# Side-chain swaps in a nanobody against an S9 peptidase

## The starting design

The starting design is a 125-residue nanobody directed at a Bacillota protein containing a peptidase S9 prolyl oligopeptidase catalytic domain. All structures and binding effects here are computed, not measured.

Target sequence: MITIEKEYWNGVPLLHIAEDDKRQEPMPTLVYMHGFTSAKEHNLPLAYLLSERGYRVILPDSLLHGEREKDISDDERQLQFFDIVKQNLDDIEMIYQELVAHQLLDHDRLGLAGTSMGGITTASALTQFSWVKVAAVMMGSPKIHAYAKQLIDHIQNQSTGIELPEAQINALLEDLKEIDLSLQMEKLFDRPLFFWHGQNDRVVPFDHSYRFYEEAIEYYKNPENIRFLKEMDAGHKVSRFAIIELVNWLELQL

Starting nanobody: QVQLVESGGGLVQAGGSLRLSCAASGSTSDIKAMGWYRQAPGKQRELVAAISRFGTTNYADSVKGRFTISRGNAKNTVYLQMNSLSVEDTAVYYCAATSRYRGNYDPSPSDFDYWGQGTQVTVSS

Numbering runs sequentially along each chain, without an antibody scheme. The nanobody sits on a largely helical, acidic surface. K32 in CDR1 and R53 in CDR2 form salt bridges with target E93, while framework K75 pairs with target E178. Also in CDR2, S52 hydrogen-bonds to target D90, T56 bonds to the backbone of target D83, and F54 lies against target L89, D90, Q128 and F129.

In CDR3, Y101 rests on target N10, V12, D90, D91 and M94 and hydrogen-bonds to Q87 and D91. Binder Y105 leans on target L63.

## R102I

R102, in CDR3, only grazes target Q87. Swapping it for isoleucine is predicted to improve binding, and this mutant becomes the current lead.

I102 makes the same faint contact. Elsewhere, binder T56 gains a hydrogen bond to the backbone of target Q87, while binder Y101 loses its bond to that residue. These contacts do not clearly explain the gain.

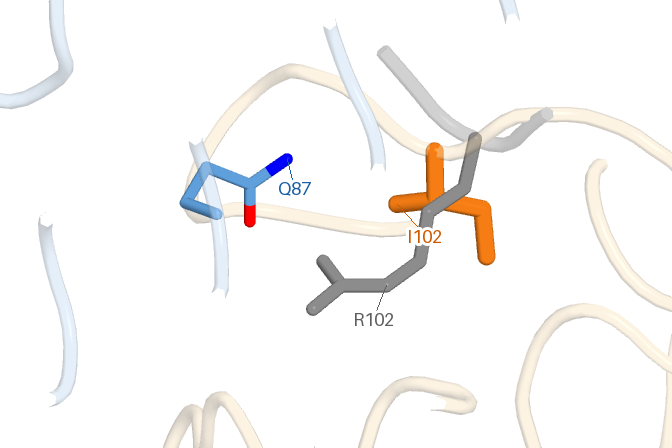
R102I beside target Q87, with the old side chain in gray, the new one in orange and the target in blue. Dashes in these pictures mark polar contacts in a single prediction; the text follows the consensus of the predictions, so the two can differ.

## F54W

In the current lead, F54 of CDR2 lies against target K86, L89, D90, Q128 and F129. Tryptophan here gives a predicted gain and is carried forward with R102I.

W54 trades the F129 contact for target I179, hydrogen-bonds to D90 and bonds through its backbone to K86. Salt bridges appear between binder R53 and target D90, and between framework R71 and target D175. Binder S52 loses its bond to D90, and T56 exchanges its bonds to the target backbone for one to the D83 side chain. The indole probably suits this partly polar site because it combines a broad surface with an NH donor.

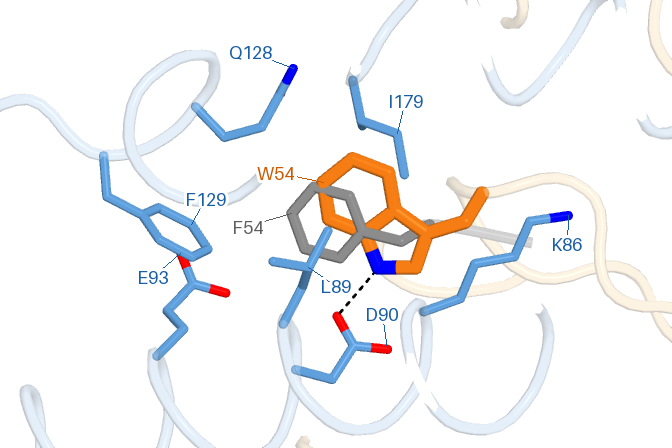
F54W among target K86, L89, D90, Q128, F129 and I179.

## W54E

Glutamate replaces the tryptophan that contacts target K86, L89, D90, Q128 and I179. The swap is predicted to weaken binding greatly, so W54 stays.

No reliable bound arrangement emerges. Losing the ring while placing a negative charge near target D90 is a plausible cause.

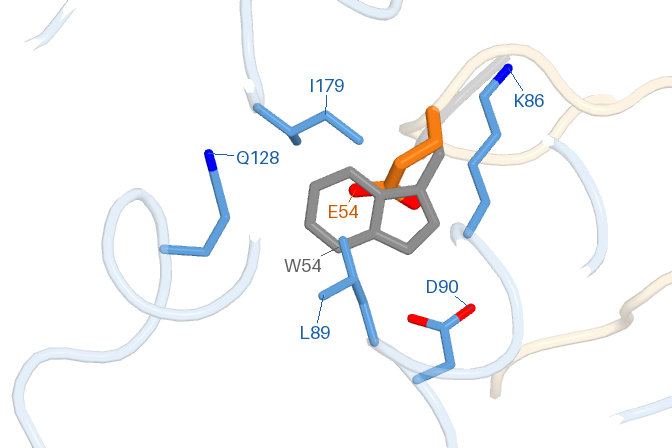
W54E laid onto the current lead's pose, with target K86, L89, D90, Q128 and I179.

## Y101I

Y101 in CDR3 covers target N10, V12, D90, D91 and M94 and hydrogen-bonds to D91. Isoleucine brings a large predicted loss and is not kept.

The mutant cannot be placed with confidence. A short, branched side chain presumably cannot span the same patch, and it offers D91 no hydroxyl.

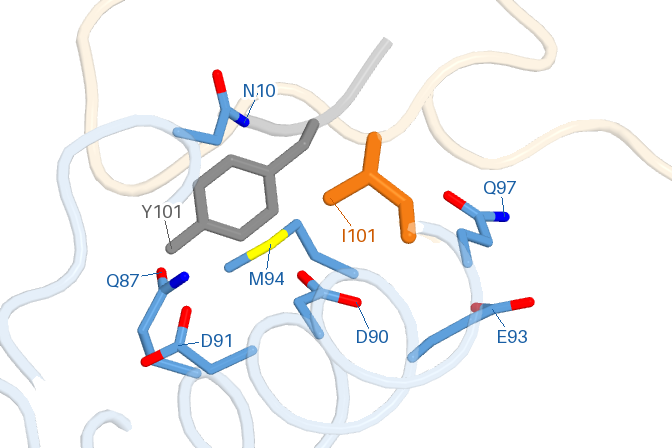
Y101I near target N10, Q87, D90, D91 and M94.

## Y101R

The same tyrosine, lying beside target D90 and D91, now becomes arginine. This is predicted to impair binding severely, and the current lead stands.

The modelled complex is too uncertain to assign contacts. Although arginine complements the nearby acids, charge apparently cannot replace the fit of a ring against target V12 and M94.

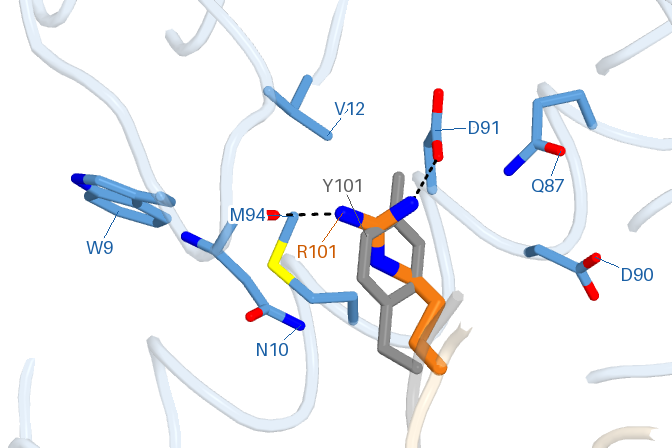
Y101R with target W9, N10, V12, D90, D91 and M94.

## N104V

N104 in CDR3 rests against target L63 and hydrogen-bonds to target R68. With valine there, the predicted loss is large, and asparagine is retained.

The nanobody's placement becomes uncertain. Valine's side chain cannot accept a hydrogen bond, and its branching near the backbone may also disturb the loop.

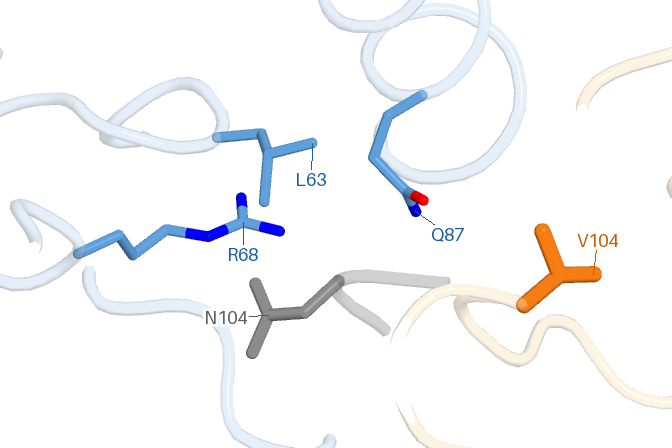
N104V laid onto the current lead's pose, near target L63, R68 and Q87.

## N104L

Leucine, closer to asparagine in shape, takes the same position beside target L63 and R68. It too is predicted to weaken binding sharply and is set aside.

Again there is no dependable model of the complex. Together, the two hydrophobic swaps suggest that the polar amide matters, whether for meeting the target or for shaping CDR3.

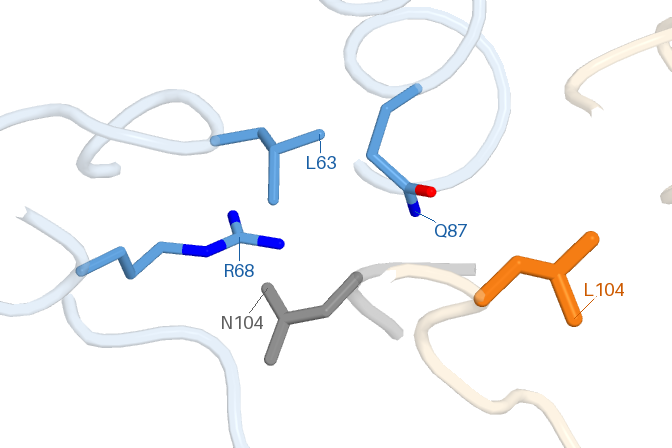
N104L beside target L63, R68 and Q87.

## W54Q

This mutant puts glutamine in place of W54, which bonds to target D90 and lies against L89 and I179. A large predicted loss follows, leaving the current lead unchanged.

Its binding geometry is unresolved. Because glutamine is neutral, charge repulsion cannot explain both this result and W54E. The missing aromatic surface is the likelier common cause.

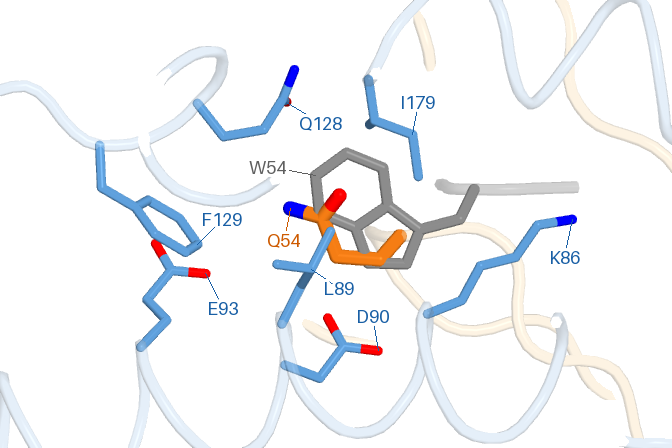
W54Q among target K86, L89, D90, Q128, F129 and I179.

## W54N

Asparagine replaces the same tryptophan in the site lined by target K86, L89, Q128 and I179. The swap is predicted to impair binding heavily and is dropped.

No trustworthy pose is obtained. A small amide can donate a hydrogen bond, but it probably leaves empty much of the space that phenylalanine or tryptophan fills.

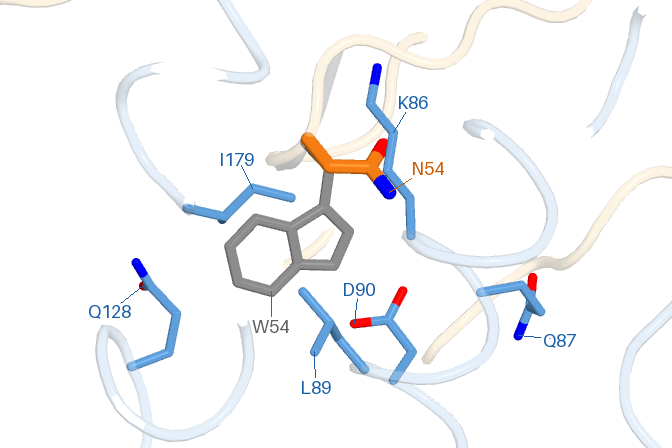
W54N laid onto the current lead's pose, with target K86, L89, D90, Q128 and I179.

## Y101N

Binder Y101, which bonds to target D91 and covers V12 and M94, is swapped for asparagine. The result is a large predicted loss, so tyrosine remains.

The model gives no firm contacts to interpret. Asparagine is polar, but it is likely too short to reach D91 while covering the nonpolar part of the patch.

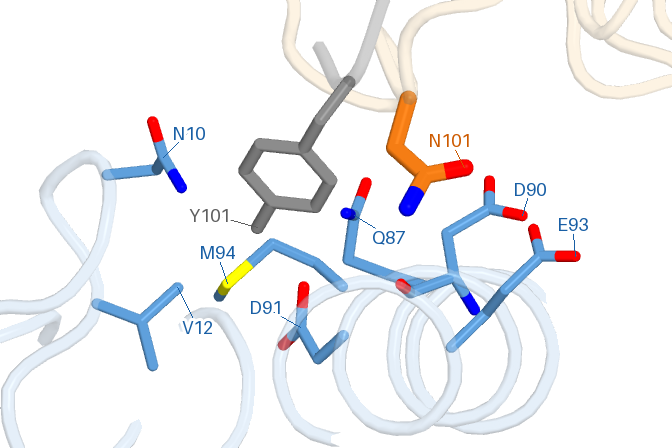
Y101N laid onto the current lead's pose, near target N10, V12, D90, D91 and M94.

## Y105N

In the current lead, Y105 of CDR3 hydrogen-bonds through its backbone to target Q87. Asparagine here is predicted to weaken binding and is not adopted.

N105 only brushes target L63 and Q87, and the backbone bond is gone. Since asparagine has the same backbone atoms, the tyrosine ring may help by holding the loop in position.

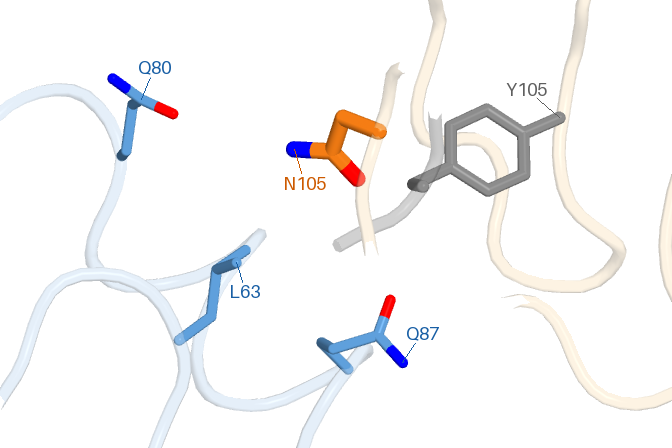
Y105N near target L63, Q80 and Q87.

## G103P

G103 in CDR3 has only marginal contact with target Q87. Proline is predicted to strengthen binding, and it joins R102I and F54W in the current lead.

P103 lightly touches target N10 and Q87, which hardly explains the gain. Proline restricts the backbone and may favor the loop's bound shape, though simply replacing a flexible glycine could be enough.

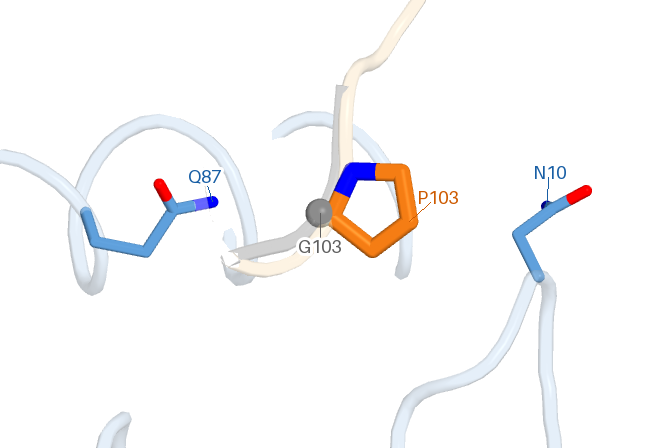
G103P beside target N10 and Q87.

## Y101M

Methionine replaces Y101, which still spans target N10, V12, D90, D91 and M94. The mutant shows a predicted loss and is not carried forward.

M101 keeps only the contacts with target D90 and M94. The hydrogen bond to D91 disappears, as does one from the backbone of binder I102 to target Q87. A flexible, nonpolar chain seems to reproduce only part of what the ring and hydroxyl provide.

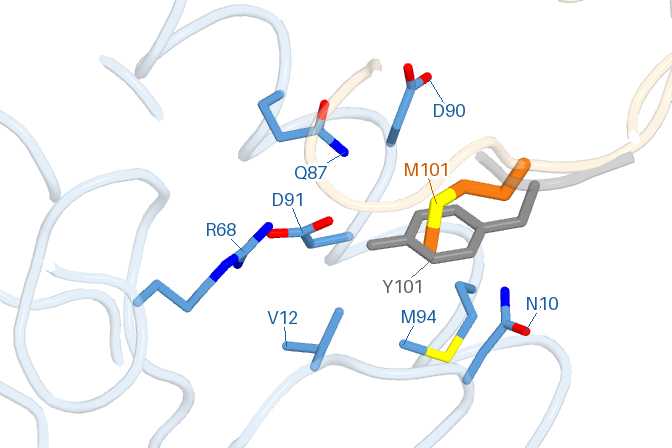
Y101M with target N10, V12, Q87, D90, D91 and M94.

## P103S

Binder P103, at the fringe of target N10 and Q87, becomes serine. Predicted binding is essentially unchanged, and the current lead keeps proline.

S103 skims target L63, R68 and Q87. Binder Y101 regains its bond to target Q87, and Y105 trades its backbone bond to Q87 for contact with L63. Binder N104 loses its contacts with target L63 and R68. These shifts may offset one another. They suggest that proline's ring is not essential, and that the N104 results reflect more than lost contacts.

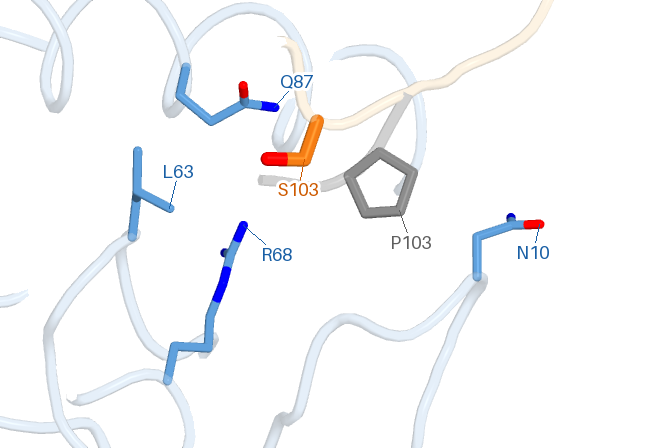
P103S near target N10, L63, R68 and Q87.

## R53T

R53 in CDR2 forms salt bridges with target D90 and E93. Threonine is predicted to impair binding greatly, so arginine stays.

The prediction settles on no convincing complex. A short, neutral side chain cannot make these salt bridges and probably leaves the acidic helix poorly complemented.

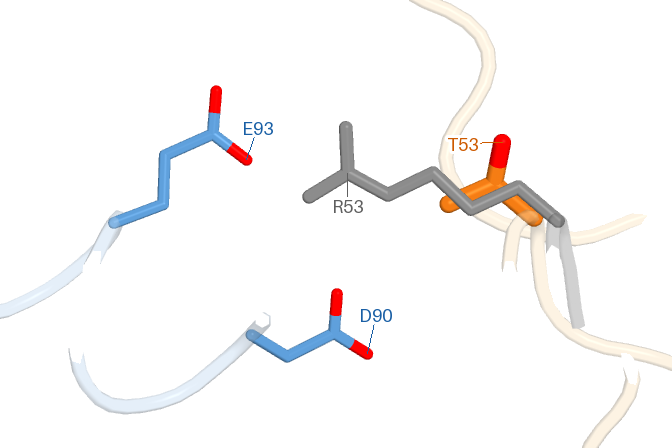
R53T beside target D90 and E93.

## The final design

The best design overall is F54W/R102I/G103P, with a large predicted gain over the start and a confidently modelled interface.

Final nanobody: QVQLVESGGGLVQAGGSLRLSCAASGSTSDIKAMGWYRQAPGKQRELVAAISRWGTTNYADSVKGRFTISRGNAKNTVYLQMNSLSVEDTAVYYCAATSRYIPNYDPSPSDFDYWGQGTQVTVSS

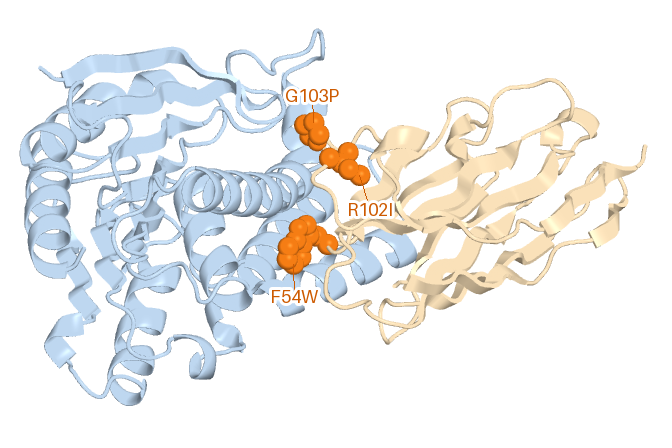
The whole final complex, with the target in pale blue, the binder in pale orange and the F54W/R102I/G103P side chains as orange spheres.

## What this target wants from a binder

The predictions favor aromatic anchors at binder positions 54 and 101. Tryptophan at 54 covers target L89 and I179 while bonding to D90, and tyrosine at 101 covers target V12 and M94 while bonding to D91. Around them, positive charges meet the acidic surface, notably binder R53 against target D90 and E93. Binder K32, R71 and K75 also form modelled salt bridges, though no swap tests them.

In CDR3, the predictions prefer isoleucine to arginine at 102, proline or serine at 103, asparagine at 104 and tyrosine at 105, perhaps partly for loop shape. They argue against nonaromatic replacements at 54 or 101, aliphatic side chains at 104, a small amide at 105 and giving up the long, charged side chain at 53.